Mutations in a minibinder designed against a Bacillales acetyltransferase

The target is an acetyltransferase from Bacillales.

Target sequence: MNILHERPGIGEYVELRAAAGLDPKEEEAAHTALRNSLYCIVMRGDHGQLLGMGRIIGDGACYFQIVDVLIHPSSQGEECQQTIMNALMEYLEQQAPQGAHILLMADVPSVGFYRKYGFELTYPNSLSMTRRL

Starting binder sequence: NKKDEGKPKVPAQVVLIPYNLLKSLYETIAGNPGLPLKKVNKIDRSLDTAKYMIEQLETKVVLDKDGKKILKKAKKTVKKLEKEIKKAKKKHQ

Co-folded model of the target and the binder:
Amino acid sequence: MNILHERPGIGEYVELRAAAGLDPKEEEAAHTALRNSLYCIVMRGDHGQLLGMGRIIGDGACYFQIVDVLIHPSSQGEECQQTIMNALMEYLEQQAPQGAHILLMADVPSVGFYRKYGFELTYPNSLSMTRRL
Amino acid sequence: NKKDEGKPKVPAQVVLIPYNLLKSLYETIAGNPGLPLKKVNKIDRSLDTAKYMIEQLETKVVLDKDGKKILKKAKKTVKKLEKEIKKAKKKHQ
Repeated sequence: MNILHERPGIGEYVELRAAAGLDPKEEEAAHTALRNSLYCIVMRGDHGQLLGMGRIIGDGACYFQIVDVLIHPSSQGEECQQTIMNALMEYLEQQAPQGAHILLMADVPSVGFYRKYGFELTYPNSLSMTRRL
Repeated sequence: NKKDEGKPKVPAQVVLIPYNLLKSLYETIAGNPGLPLKKVNKIDRSLDTAKYMIEQLETKVVLDKDGKKILKKAKKTVKKLEKEIKKAKKKHQ
């Protein structure tokens, strides 16, 4: 399994999101999302297949968000997630200015995992809110 | 008391977040005695998240009387849920 500092292809990105149970994305939206990312990391199997990824978006200065931390169900494991998160945090430590905010959305059972990387809930002082258009 | 000094007050409704999570987890495990171990483990990790939220309420903010009452109920639900998780894990040993 190989770790590469690159954007995935549009098709394989859409397929990995679907395999992970996420909402479908049109290819045009996927292309725009990947092009506008500050950083992407991919994990590839021995035949080049996309088995995991992580992505950072943001303004490059004040706010960064980790999105699309995805592991293909065929290779699912905490080890793969740790490898991806290690790469994402290394990028942020090198590129994000001191005092920048780093955000992510964690499902409830994964909160403990992200705490290992220094993430904390803003609860109860503040809450995140969401709306889908 | 000096451990409350400088901490913001929050409305009691904020305490409902971990309390409602705990009730949902409890209803799931208590209502389904045959849950697979993988699902029991996911409930256990979600309980850890709820306990972390309780810790944040106890250390970061000041609660009014209603918030403190809800927090006590949440803590009782933690204990009930811990018993159900232990029981469910023993079935898989």

All structures and changes in binding described here are computed predictions, not measurements.

Trial 1. The mutations T49S and Q56V, both in binder helix 2, make the starting design less likely to bind, by the model. Binder Ser49 keeps the threonine's hydrogen bond to the backbone of target Val108 and its contacts with Val108 and Val111, while binder Val56 still rests against target Pro124. Elsewhere, binder Pro18 loses contact with target Tyr123. The smaller side chains may fit less snugly, but neither mutation is tested alone, and neither is kept.

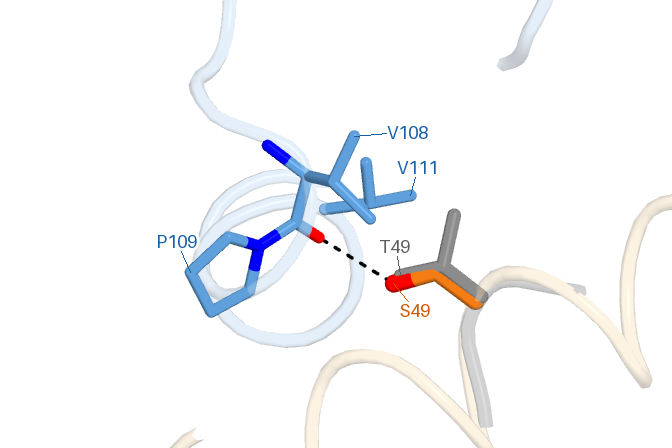
T49S is shown near target Val108, Pro109 and Val111, with the old side chain in gray, the new one in orange and target residues in blue. Throughout, dashed lines are the polar contacts of just the one model drawn; the text goes by what most predictions agree on, which may be fewer bonds.

Trial 2. With S46P, Y52R and V61F, the model finds the design far less likely to bind than the start and cannot place it reliably. Binder Tyr52, in helix 2, originally lies against target Val111, Arg115 and Leu121 and hydrogen-bonds to the Leu121 backbone. Arginine removes that ring and could be repelled by Arg115. Proline at 46 may also distort the helix, and phenylalanine at loop position 61 may crowd target Pro124. The starting design is retained.

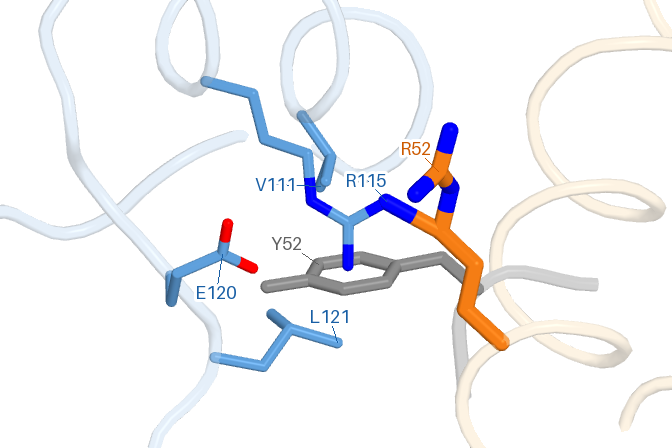
Y52R is shown with target Val111, Arg115, Glu120 and Leu121.

Trial 3. K42L and R45Q leave the design about as likely to bind as the start, according to the model. Both helix 2 positions touch target Pro109 before and after the change. This suggests that the proline ring needs only a stretch of side chain to lean on, and that the positive charges add little. The mutations are not carried forward.

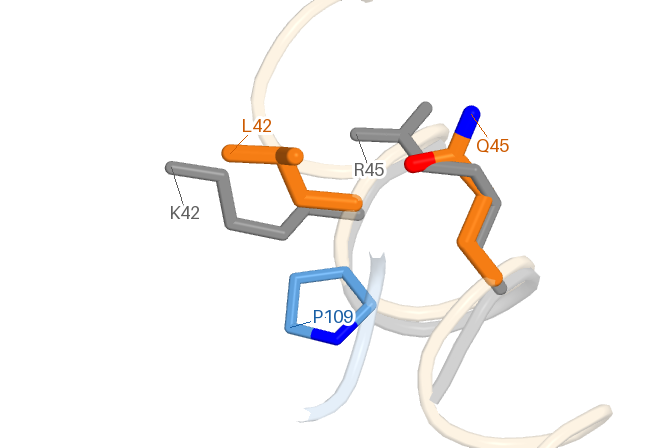
R45Q and K42L are shown beside target Pro109.

Trial 4. Combining V10I, P18K and Y52M makes binding far less likely in the model, and no dependable complex emerges. In the starting design, binder loop residue Val10 only grazes target Pro124, while binder Pro18 in helix 1 meets target Tyr123. Lysine would bring a charge beside that ring, and methionine at 52 has neither the flat face nor the hydroxyl of tyrosine. Either could contribute to the decline, and the variant is dropped.

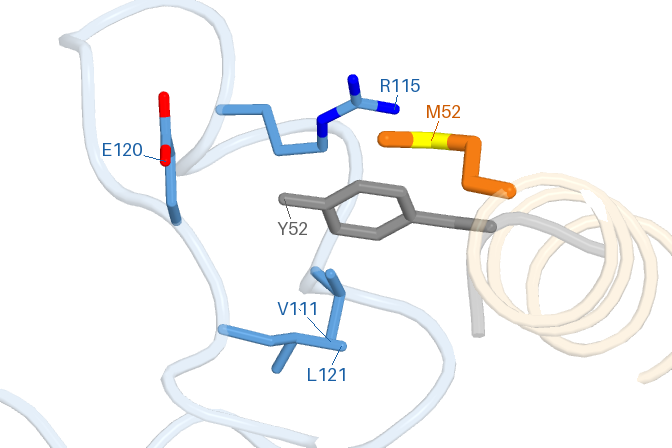
Y52M, laid onto the earlier design's pose, is shown with target Val111, Arg115, Glu120 and Leu121.

Trial 5. I17L, K42I and M53Q give a design that the model rates less likely to bind than the start. In helix 1, binder Ile17 reaches target Tyr123 and Leu127, whereas the differently branched leucine reaches only Tyr123. Binder Ile42 still contacts target Pro109, and binder Gln53 still contacts target Tyr123, though with a polar amide. Poorer nonpolar cover around Tyr123 and Leu127 is a plausible cause. None of these mutations is kept.

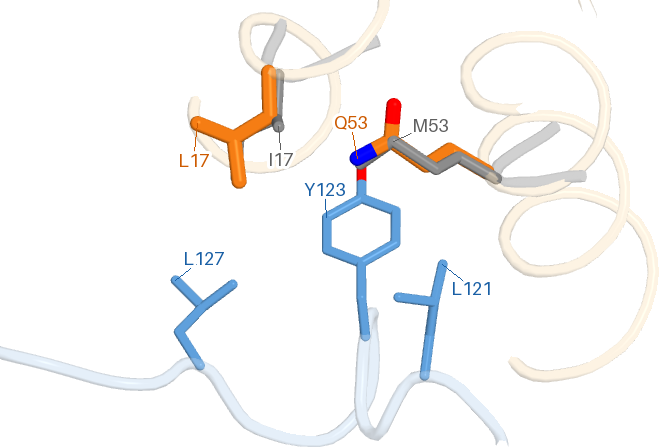
I17L and M53Q are shown with target Leu121, Tyr123 and Leu127.

Trial 6. After V10A and M53I, the design is less likely to bind by the model, and its placement on the target is uncertain. Binder Val10 has little contact to lose, but binder Met53 sits against target Tyr123. Isoleucine is shorter and branches near the backbone, so it may not follow the ring as flexible methionine does, although an effect of V10A cannot be excluded. The start remains the best design so far.

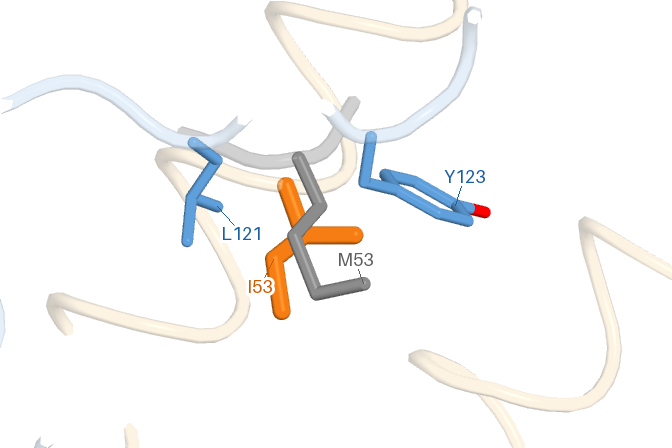
M53I is shown with target Leu121 and Tyr123.

Trial 7. V14I and V61S make the design more likely to bind, by the model. In helix 1, binder Ile14 keeps the valine's backbone hydrogen bond and packing with target Tyr123, and the longer side chain also reaches Pro124. Binder Ser61 largely lets go of that proline, while binder Val10 settles onto it and binder Gln56 gains contact with target Tyr123. A closer fit around this target loop probably explains the gain. Both mutations enter the best design so far.

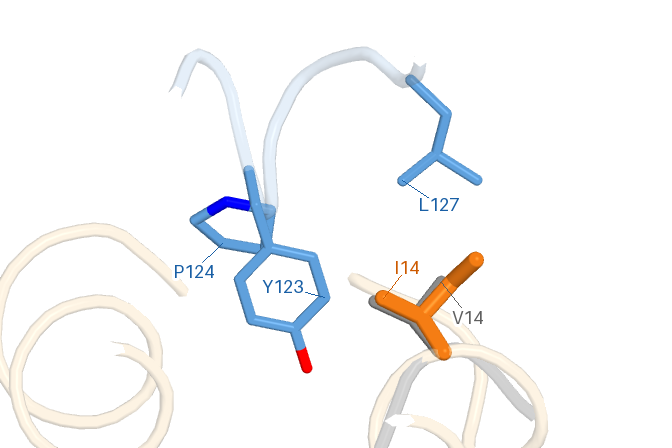
V14I is shown with target Tyr123, Pro124 and Leu127.

Trial 8. Adding V10M, S46F and T49R leaves the design far less likely to bind in the model, with no well-defined bound arrangement. Binder Thr49 had fitted against target Val108 and Val111 and hydrogen-bonded to the Val108 backbone, with binder Ser46 just brushing target Val108 and Pro109. Much larger side chains here could hold helix 2 away from the target helix, and methionine at 10 may disturb the contact with target Pro124. All are discarded.

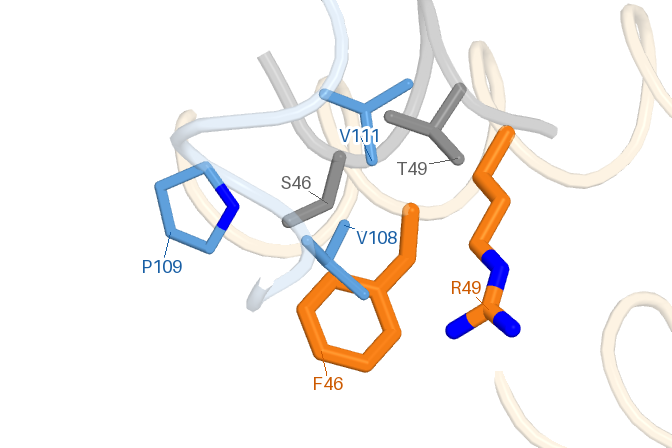
T49R and S46F are shown with target Val108, Pro109 and Val111.

Trial 9. A variant carrying I14F, I17Q and R45D is modelled as less likely to bind than the trial 7 design. Binder Phe14 keeps the backbone hydrogen bond to target Tyr123, but its packing moves off that ring and now involves Pro124 and Leu127. Binder Gln17 scarcely reaches target Tyr123 or Leu127, and binder Pro18 also loses Tyr123. Binder Asp45 still touches target Pro109. Uncovering Tyr123 seems the likeliest cost, and the variant is set aside.

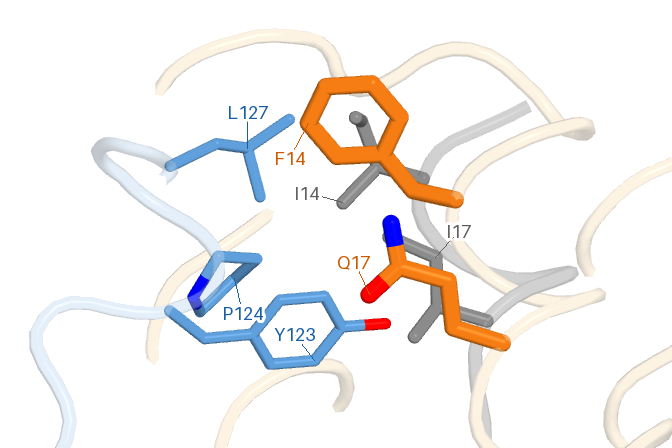
I14F and I17Q are shown with target Tyr123, Pro124 and Leu127.

Trial 10. With P8N and Q56N, the model judges the design more likely to bind than the best design so far. Binder loop residue Pro8 only skims target Asn125, whereas asparagine, with its polar groups, forms a hydrogen bond to it. Binder Asn56 gives up the glutamine's packing against target Tyr123 but retains a hydrogen bond to its backbone. The new bond may account for the gain, though the mutations are not tested separately. Both are carried forward.

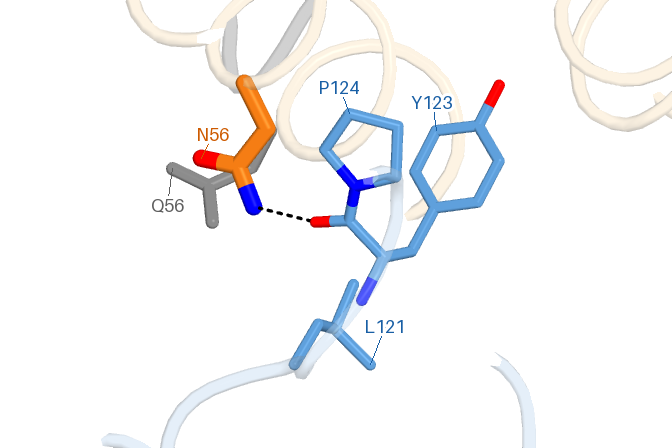
Q56N is shown with target Leu121, Tyr123 and Pro124.

Trial 11. I29V, K39E and L81A bring no appreciable change in how likely the design is to bind, by the model. They lie in binder helices 1, 2 and 3, respectively, and none makes lasting contact with the target before or after mutation. That may be why smaller side chains and a reversed charge are tolerated. The trial 10 design stays in place.

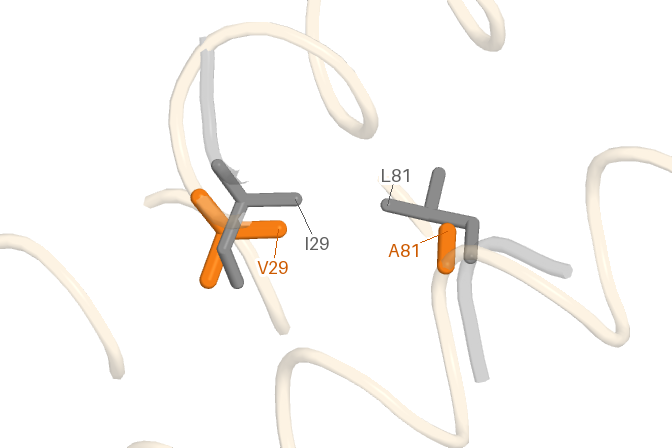
I29V and L81A are shown, with no target residue near enough to draw.

Trial 12. M53V and N56S together make the design far less likely to bind, and the model no longer settles on a complex. Both shorten binder side chains that engage target Tyr123, Met53 by packing and Asn56 by a hydrogen bond to its backbone. Valine and serine may simply fall short of it. The result echoes trial 6, which also puts a branched residue at 53, and neither mutation is kept.

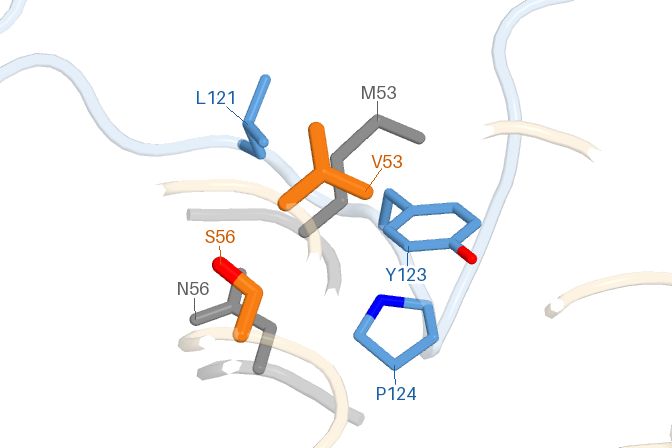
M53V and N56S are shown with target Leu121, Tyr123 and Pro124.

Trial 13. When P18D, R45K and Y52P are introduced, the model rates binding far less likely and offers no trustworthy placement. Proline at binder position 52 removes the ring that spans target Val111, Arg115 and Leu121, and may kink helix 2 because it lacks a backbone amide hydrogen. Aspartate at 18 would put a charge by target Tyr123, while lysine at 45 is chemically a mild change. The variant is rejected.

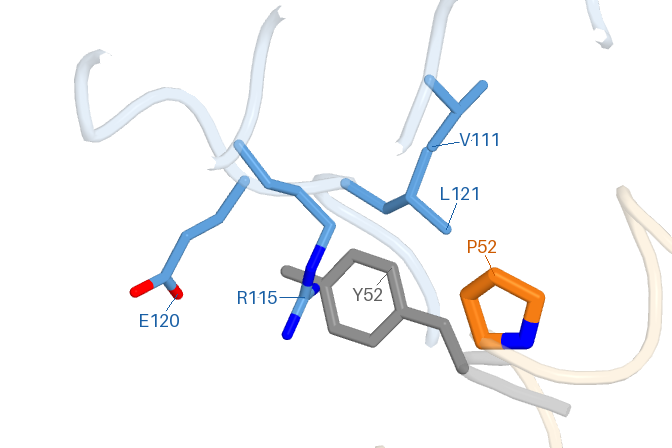
Y52P is shown with target Val111, Arg115, Glu120 and Leu121.

Trial 14. I14K and Y52I yield a design predicted to be less likely to bind than that of trial 10. Binder Lys14 keeps the backbone hydrogen bond to target Tyr123 and adds a bond to the Pro124 backbone, but no longer packs against either. Binder Ile52 touches only target Arg115, losing Val111, Leu121 and the hydrogen bond to the Leu121 backbone. The added polar contact apparently cannot make up for these losses, and both mutations are dropped.

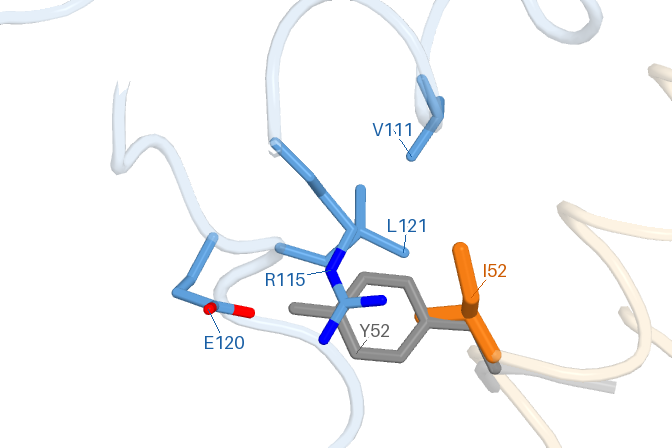
Y52I is shown with target Val111, Arg115, Glu120 and Leu121.

Trial 15. With V15R, Y52Q and N56F, the design becomes far less likely to bind by the model, and its bound position is unresolved. Glutamine at binder position 52 can form hydrogen bonds but lacks tyrosine's broad ring. Conversely, the phenylalanine side chain at 56 cannot hydrogen-bond to the backbone of target Tyr123. Arginine adds bulk and charge where binder Val15 lightly meets that tyrosine. Any of these could contribute, and none is retained.

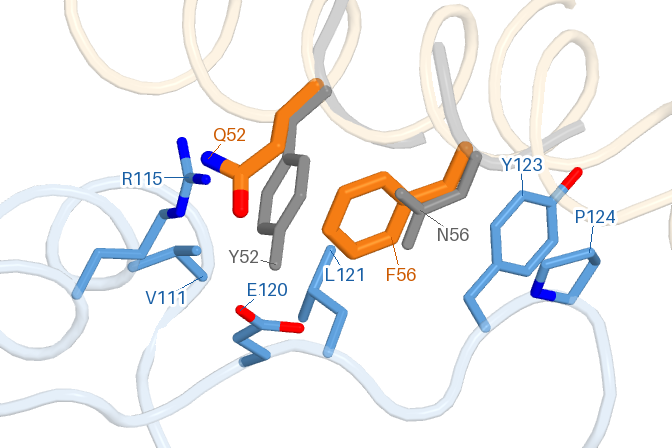
Y52Q and N56F are shown with target Val111, Arg115, Glu120, Leu121, Tyr123 and Pro124.

Trial 16. I14S and R45F make binding less likely than for the best design so far, in the model's estimate. Binder Ser14 preserves the backbone hydrogen bond to target Tyr123 but loses the isoleucine's packing against Tyr123 and Pro124. Binder Phe45 contacts target Pro109, as arginine did. The contacts therefore point toward lost nonpolar bulk at 14, without proving it. The trial 10 design is kept.

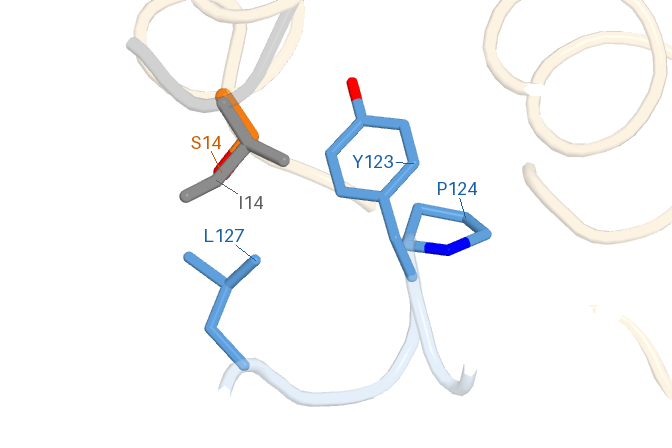
I14S is shown with target Tyr123, Pro124 and Leu127.

Trial 17. K9L, I29V and L81A produce a design that is more likely to bind, by the model. None of these binder positions touches the target consistently, before or after. Target Asn125 now hydrogen-bonds to the backbone of binder Lys60 instead of to binder Asn8, and binder Ile17 loses target Leu127. Since I29V and L81A change little alongside K39E in trial 11, the loop mutation K9L may be acting indirectly, but the contacts do not explain the gain. All three are kept.

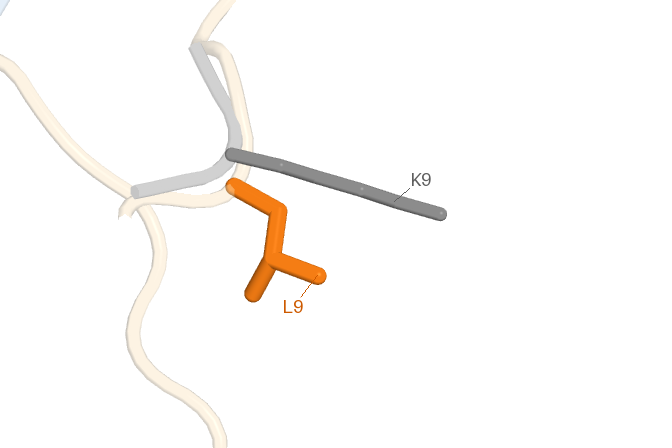
K9L is shown, with no target residue near enough to draw.

The best design overall is that of trial 17, which carries P8N, K9L, V14I, I29V, Q56N, V61S and L81A. By the model, it is far more likely to bind than the start, and its interface is predicted with confidence.

Final binder sequence: NKKDEGKNLVPAQIVLIPYNLLKSLYETVAGNPGLPLKKVNKIDRSLDTAKYMIENLETKSVLDKDGKKILKKAKKTVKKAEKEIKKAKKKHQ

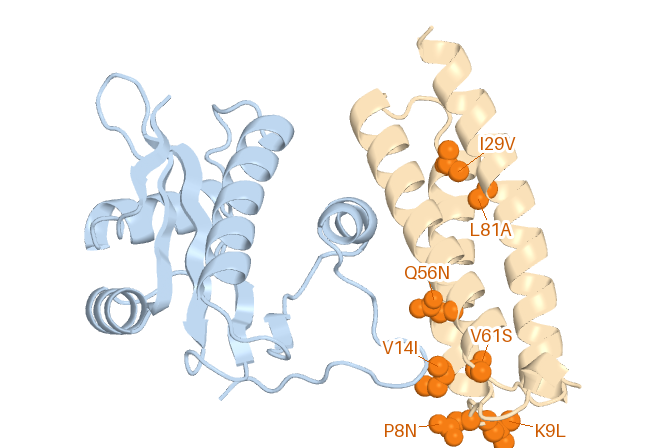
The whole final complex is shown with the target in pale blue, the binder in pale orange and side chains that differ from the start as orange spheres.

The predictions favor a binder that surrounds target Tyr123 and Pro124 with nonpolar side chains, here binder Val10, Ile14, Ile17, Pro18, Met53 and Leu57. Because every trial combines mutations, preferences at single positions are inferences. Binder position 14 appears to want a medium-sized aliphatic residue: its backbone hydrogen bond survives every substitution tried, but phenylalanine, lysine and serine lose the packing against target Tyr123. Isoleucine is favored at 17 and methionine at 53. Hydrogen bonds complete this patch, from a small amide at binder position 56 to the target Tyr123 backbone, and from binder Asn8 or the Lys60 backbone to target Asn125.

Along the target helix, the predictions favor tyrosine at binder position 52, where it both packs and bonds to the target Leu121 backbone; every variant replacing it fares worse. A compact threonine at 49 likewise combines packing with a bond to the backbone of target Val108, which binder Leu21 also contacts. Binder positions 42 and 45 seem more permissive, keeping contact with target Pro109 through varied side chains. The predictions argue against proline within helix 2, bulky residues at 46 and 49, charges at 18, and shorter or more polar replacements for the nonpolar side chains that cover target Tyr123.